# Antibody Fv variants against a phage tail protein

Target, phage tail protein: MTNYTTIAGDMWDGIAYKTLGDETYTDKIIKANPEFRRLFVFPAGIVLNIPDPEPRVAGGLPPWKRGQG

Starting Fv, numbered sequentially along each chain: VH: EVQLVQSGAEVKKPGSSVKVSCKASGGSFSNSIISWVRQAPGQGLEWMGVILPRFGILDYAQKFQGRVTITADESTSTAYMELSSLRSEDTAVYYCARTLLDRSGKKGYYWGQGTLVTVSS VL: NFMLTQPHSVSESPGKTVTISCTRSSGNSEEFLVQWYQQRPGSAPTTVIYRNKPLSSGVPDRFSGSIDSSSNSASLTISGLKTEDEADYYCQSFDYSKLRLVFGGGTKLTVL

All structures and binding outcomes here are computer predictions, not measurements.

## Heavy-chain K107Y

This swap replaces a lysine in CDR-H3 with tyrosine. The starting design cannot be placed reliably on the target, so the lysine has no contacts to describe.

The mutant is a better predicted binder and becomes the parent sequence. Y107 lies against target M11, D13 and G14, hydrogen bonding to D13 and the G14 backbone. A flat side chain with a polar tip probably suits this spot, where glycine leaves the helix backbone accessible.

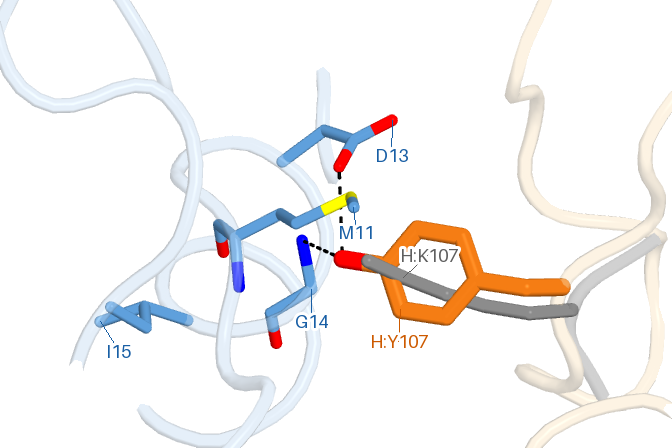
Heavy-chain K107Y, with the old side chain in gray, the new one in orange, and target M11, D13, G14 and I15 in blue. Only one of the repeated predictions is pictured each time, with dashes for its possible hydrogen bonds; the text goes by what most predictions agree on, which may be fewer bonds.

## Heavy-chain L101I

L101 in CDR-H3 rests on target D13, G14 and Y17. With isoleucine here, predicted binding is about the same, and the parent sequence keeps leucine. I101 retains those neighbours, reaches target E23 and makes a backbone hydrogen bond to D13, but heavy-chain Y107 loses its hold on D13. These changes may offset each other.

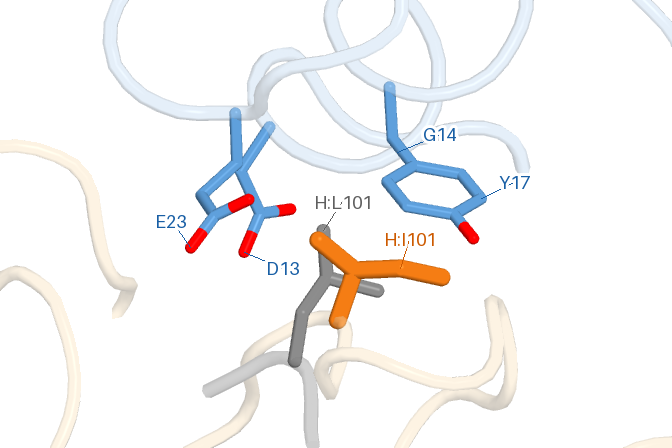
Heavy-chain L101I beside target D13, G14, Y17 and E23.

## Light-chain R51H

Histidine replaces a CDR-L2 arginine that touches target G9 and hydrogen bonds to its backbone. The swap is predicted to be neutral and is not kept. H51 still meets G9 but lacks the bond, and light-chain F94 leaves target M11, suggesting that neither lost interaction matters much.

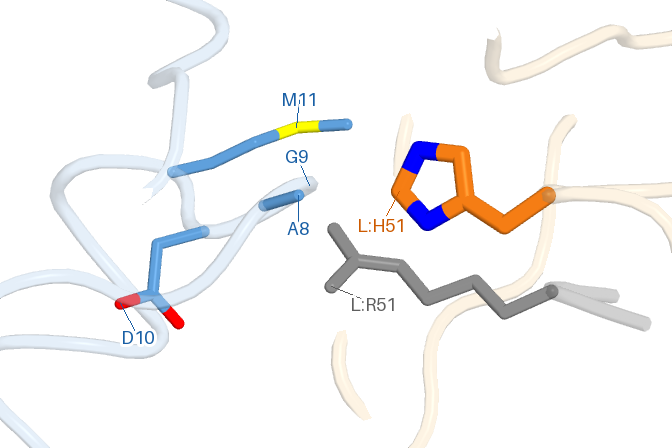
Light-chain R51H with target A8, G9, D10 and M11.

## Light-chain Y96A

Y96 in CDR-L3 covers target V41, F42 and P43 and hydrogen bonds to the G9 backbone. Cutting it back to alanine gives a large predicted loss, so tyrosine stays. The mutant has no reliable docking arrangement. The tyrosine likely anchors the Fv by bridging separate target loops, a span that a methyl group cannot cover.

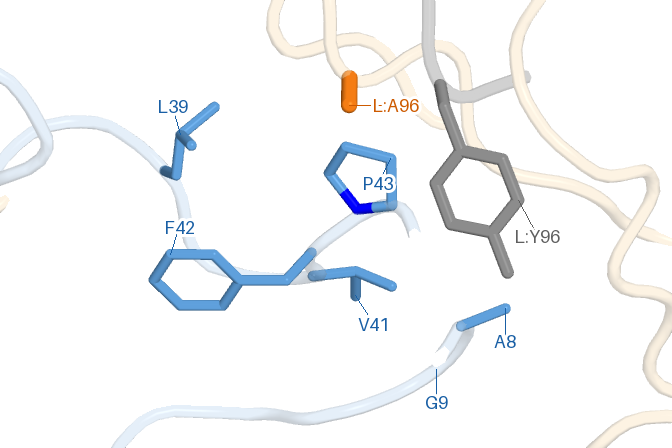
Light-chain Y96A among target G9, V41, F42 and P43.

## Heavy-chain F55L

Leucine takes the place of F55 in CDR-H2, which contacts target D27, I30 and K31. Predicted binding hardly moves, and phenylalanine is retained. L55 reaches only I30, so a hydrophobic contact with that residue may be all this position needs.

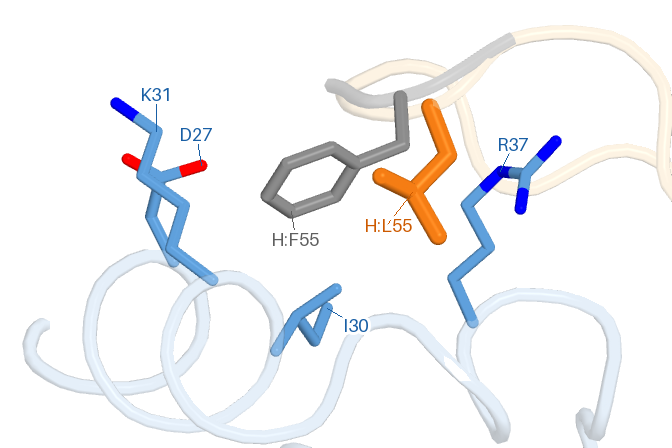
Heavy-chain F55L near target D27, I30, K31 and R37.

## Heavy-chain Y107L

This mutant puts leucine in place of the CDR-H3 tyrosine that sits on target M11, D13 and G14 and bonds to D13 and the G14 backbone. It is a poorer predicted binder and is dropped. The complex can no longer be modelled with confidence. Leucine has neither a flat face nor a polar tip, which suggests that hydrophobicity alone is insufficient here.

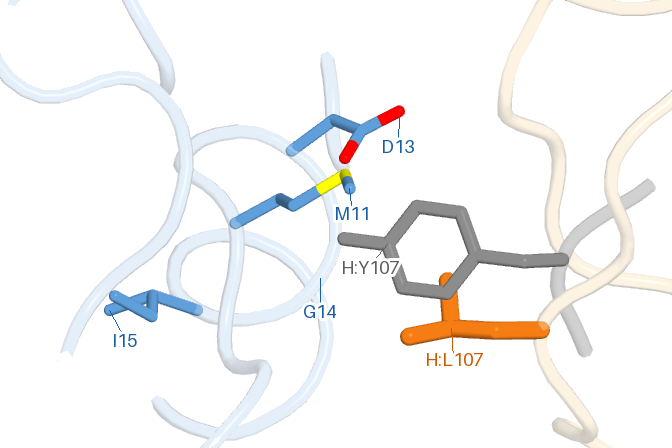
Heavy-chain Y107L with target M11, D13, G14 and I15.

## Heavy-chain N31Y

N31 in CDR-H1 only grazes target D13, E23, T24 and T26. Tyrosine here is predicted to strengthen binding greatly, and it joins the parent sequence. Y31 lies along target E23, T24, T26 and D27 and hydrogen bonds to D27. The likely reason is that the ring fills space against this helix that the short asparagine leaves open.

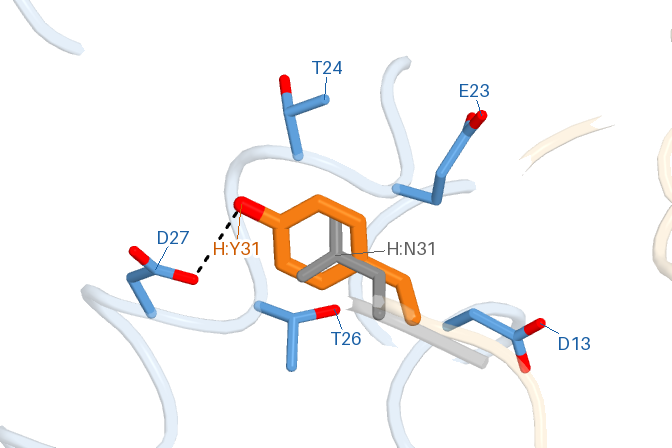
Heavy-chain N31Y alongside target E23, T24, T26 and D27.

## Heavy-chain I33Y/L58T and light-chain L99Q/R100K

Before these swaps, heavy-chain I33 in CDR-H1 contacts target M11 and F40, and heavy-chain L58 in CDR-H2 just brushes target R38. In CDR-L3, light-chain L99 rests on target L39, while light-chain R100 skims target F40.

The combination gives a predicted gain, and all four swaps are carried forward. Heavy-chain Y33 keeps the M11 and F40 contacts, and the backbone of heavy-chain T58 hydrogen bonds to R38. Light-chain Q99 runs along target L39, F40 and V41, bonding to the F40 and V41 backbone, while light-chain K100 stays peripheral.

Elsewhere, heavy-chain S28 and R54 settle against target E23 and D27, respectively. Contacts lapse between heavy-chain F55 and target T26, heavy-chain I57 and target R38, and light-chain F94 and target M11. Glutamine's amide is a plausible match for exposed loop backbone, but no single swap can be credited.

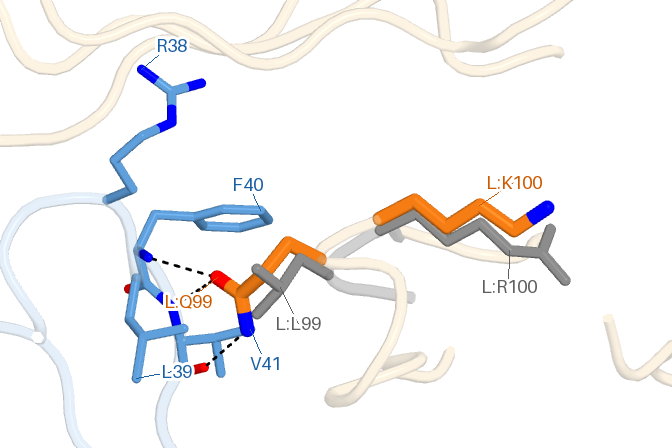
Light-chain L99Q/R100K with target R38, L39, F40 and V41.

## Heavy-chain D59A

D59 in CDR-H2 forms a salt bridge with target R38. Alanine leaves predicted binding essentially level and is not adopted. A59 touches target F40, heavy-chain Y33 bonds to the F40 backbone, and heavy-chain I57 meets R38. Heavy-chain T58 loses its bond to R38, and light-chain Q99 its packing against target V41. The salt bridge seems dispensable, or else the rearrangement compensates for it.

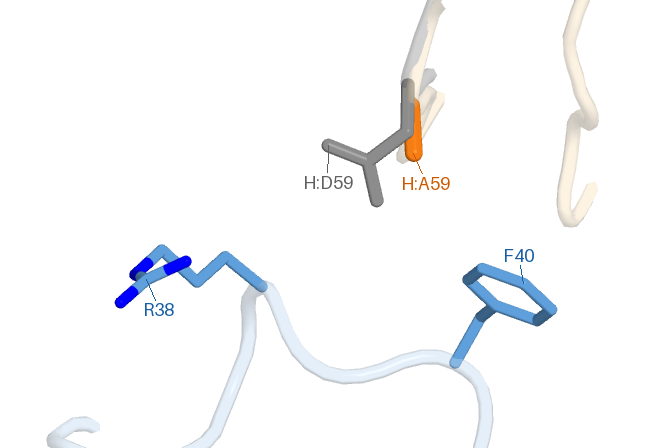
Heavy-chain D59A next to target R38 and F40.

## Light-chain K100M

Methionine replaces a CDR-L3 lysine that scarcely reaches target F40. There is no clear predicted change, so the parent sequence stands. M100 is similarly marginal, and the contacts of heavy-chain S28, I57 and T58 shift. This side chain probably engages too little for its charge to matter.

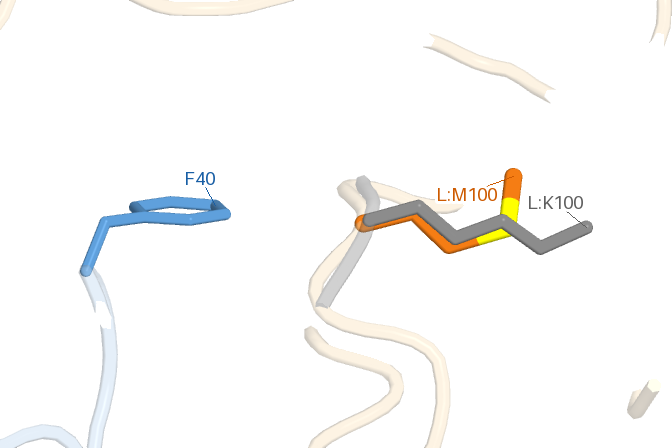
Light-chain K100M near target F40.

## Light-chain L101W

Light-chain L101 in CDR-L3 leans on target F40. The swap to tryptophan is predicted to strengthen binding and enters the parent sequence. W101 contacts both F40 and V41, and its broad ring probably covers this hydrophobic loop more fully.

Heavy-chain Y33 also gains a bond to the target F40 backbone, heavy-chain I57 meets F40, and heavy-chain Y107 meets target M11. In exchange, heavy-chain T58 loses its bond to target R38, and heavy-chain L101 and Y107 stop packing against target G14.

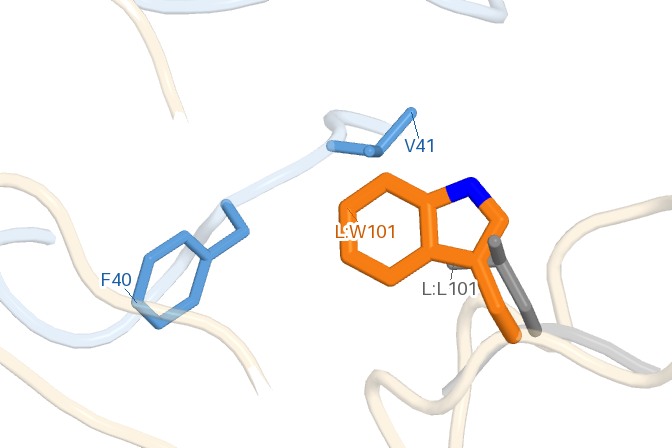
Light-chain L101W with target F40 and V41.

## Heavy-chain R103H

R103 in CDR-H3 hydrogen bonds through its backbone to target Y17. The histidine mutant is predicted to bind about as well as the parent sequence, which keeps arginine. H103 makes the same bond, and a backbone interaction would be expected to depend little on the side chain.

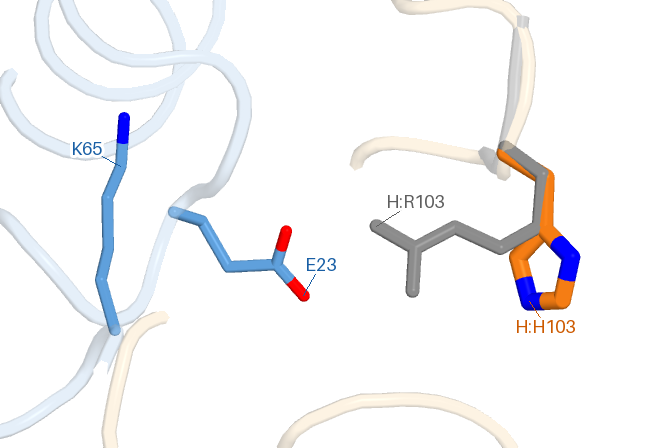
Heavy-chain R103H shown with target E23 and K65.

## Heavy-chain Y31W

Y31 in CDR-H1 spans target E23, T24, T26 and D27, with a hydrogen bond to D27. Tryptophan brings neither a predicted gain nor a loss, and tyrosine remains. W31 covers E23, T24 and T26 but gives up D27, while heavy-chain T99 leaves target M11. Aromatic packing therefore seems more important here than the hydrogen bond.

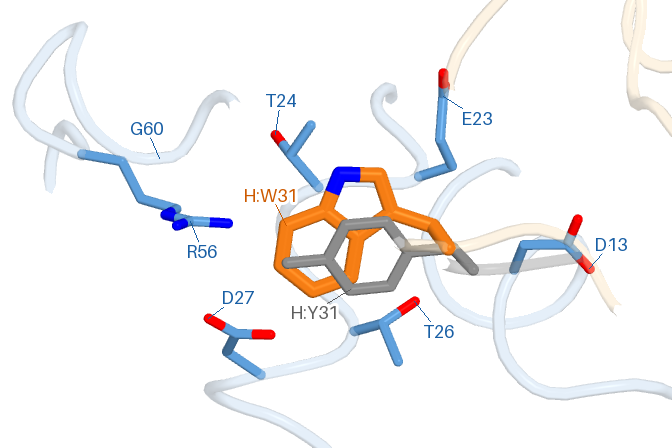
Heavy-chain Y31W beside target E23, T24, T26 and D27.

## Heavy-chain Y33L/R103Q/Y107R and light-chain R51L

Heavy-chain Y33 in CDR-H1 contacts target M11 and F40 and bonds to the W12 and F40 backbone. In CDR-H3, R103 makes its backbone bond to target Y17, and Y107 engages target M11, D13 and the G14 backbone. Light-chain R51 in CDR-L2 bonds to the backbone of target G9.

Swapping all four leaves predicted binding roughly unchanged, and none is kept. Heavy-chain L33 retains only F40, while heavy-chain Q103 and light-chain L51 hardly reach their partners. Heavy-chain R107 rests on M11 and forms a salt bridge with D13.

Elsewhere, heavy-chain F55 and S104 pick up target T26 and Y17, respectively, and light-chain L33 meets target A8. Heavy-chain R54 loses its packing against target D27, and light-chain Y96 its bond to G9. The new interactions may balance the losses, though the individual effects cannot be separated.

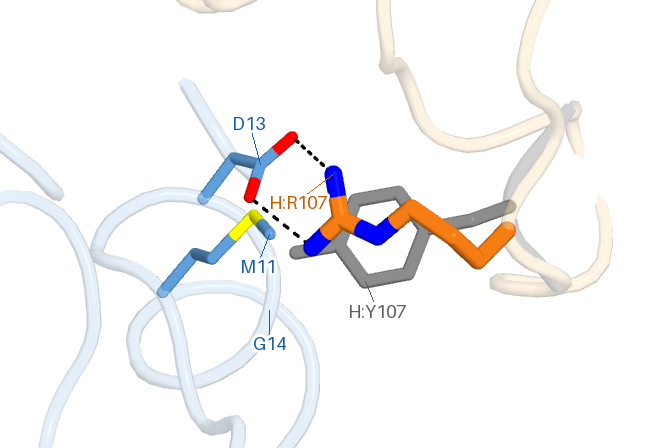
Heavy-chain Y107R with target M11, D13 and G14.

## Heavy-chain G105Y

G105 in CDR-H3 makes only glancing contact with target Y17. Tyrosine here yields a comparable predicted binder and is not carried forward. Y105 lies against target G14, Y17 and K18, heavy-chain Y33 gains packing against target W12, and heavy-chain T99 loses target M11. The contacts do not explain why the added packing brings no benefit.

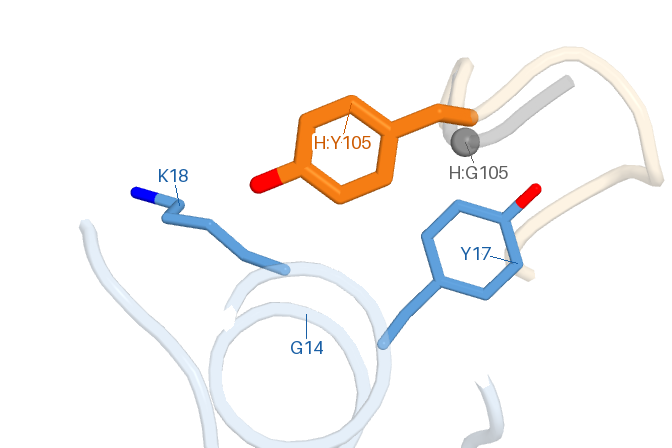
Heavy-chain G105Y near target G14, Y17 and K18.

## Heavy-chain I51Y

Tyrosine replaces I51, a CDR-H2 residue at the fringe of target F40. The swap is predicted to weaken binding, so isoleucine stays. Y51 still hardly touches F40, and heavy-chain R54 loses its packing against target D27. The larger ring may disturb CDR-H2, although the contacts give little evidence of a cause.

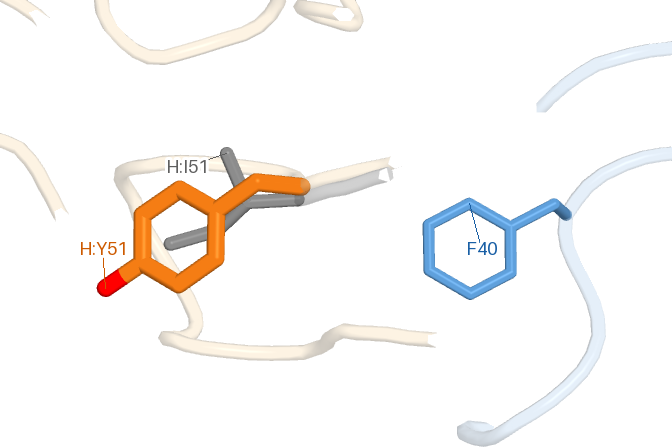
Heavy-chain I51Y with target F40.

## Heavy-chain Y33N

Y33 in CDR-H1 touches target M11 and F40 and bonds to the W12 and F40 backbone. Asparagine makes little predicted difference, and the parent sequence is unchanged. N33 keeps only the packing and bond at F40. Heavy-chain F55 and I57 gain target T26 and R38, respectively, while heavy-chain R54 loses packing against target D27 and light-chain Y96 its bond to target G9. Every residue tried here reaches F40, which may account for the tolerance.

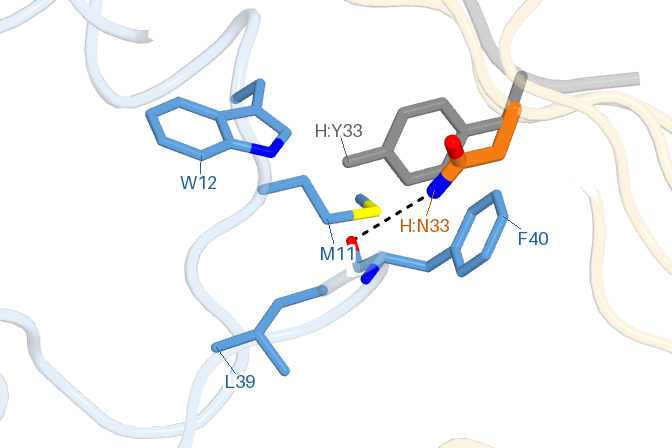
Heavy-chain Y33N among target M11, W12, L39 and F40.

## Heavy-chain L101R

In the current parent sequence, heavy-chain L101 in CDR-H3 rests on target Y17 alone. Arginine produces a predicted loss and is set aside. R101 keeps the Y17 contact and adds a salt bridge with target E23, so the contacts alone do not explain the result. Partly burying a charge may cost more than the bridge returns, consistent with isoleucine being tolerated.

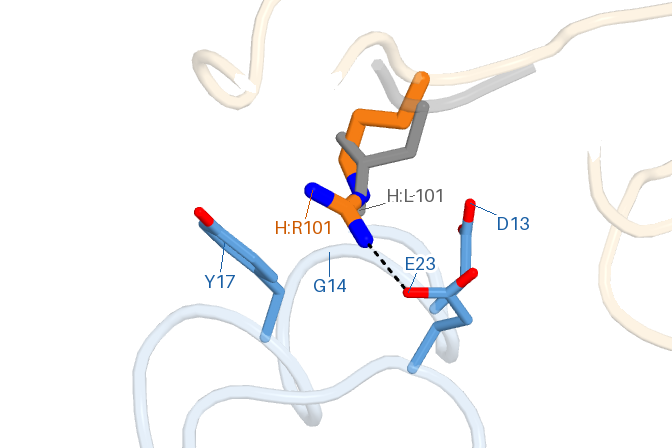
Heavy-chain L101R beside target D13, G14, Y17 and E23.

## Heavy-chain N31Y/I33Y/L58T/K107Y and light-chain L99Q/R100K/L101W

The best design in the series carries these swaps. It is a far better predicted binder than the start, and its interface is modelled with confidence.

Final Fv: VH: EVQLVQSGAEVKKPGSSVKVSCKASGGSFSYSYISWVRQAPGQGLEWMGVILPRFGITDYAQKFQGRVTITADESTSTAYMELSSLRSEDTAVYYCARTLLDRSGKYGYYWGQGTLVTVSS VL: NFMLTQPHSVSESPGKTVTISCTRSSGNSEEFLVQWYQQRPGSAPTTVIYRNKPLSSGVPDRFSGSIDSSSNSASLTISGLKTEDEADYYCQSFDYSKQKWVFGGGTKLTVL

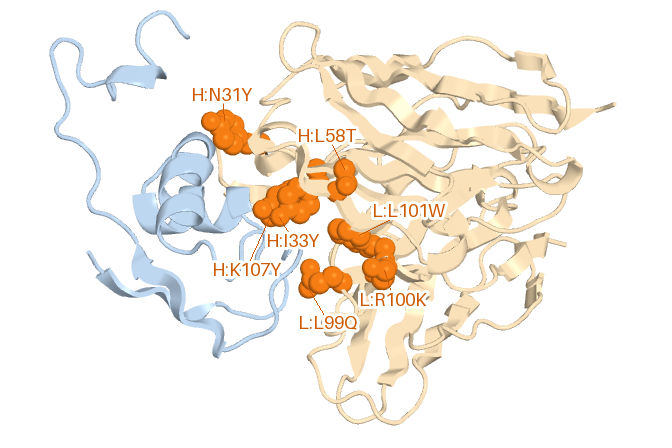
The final complex, with the target in pale blue, the Fv in pale orange and the side chains that differ from the start as orange spheres.

## What the predictions favor against this target

On the target loop from L39 to P43, the predictions favor large aromatics: light-chain Y96 over V41, F42 and P43, and light-chain W101 against F40 and V41. Light-chain Q99 adds hydrogen bonds to the loop's backbone, though its contribution is not isolated.

On the target helices, they favor an aromatic at heavy-chain 31, either tyrosine or tryptophan, covering target E23, T24 and T26. Heavy-chain 107 appears to need a flat, polar-tipped side chain by target M11 and D13. Tyrosine outperforms lysine and leucine there, while arginine is tolerated in the one combination tried. Heavy-chain 101 suits an aliphatic residue against target Y17.

The swaps to avoid are alanine at light-chain 96, leucine at heavy-chain 107, tyrosine at heavy-chain 51 and arginine at heavy-chain 101. Heavy-chain 33, 55, 59, 103 and 105 and light-chain 51 and 100 tolerate the substitutions tried. Extra packing or a new salt bridge does not by itself ensure a predicted gain.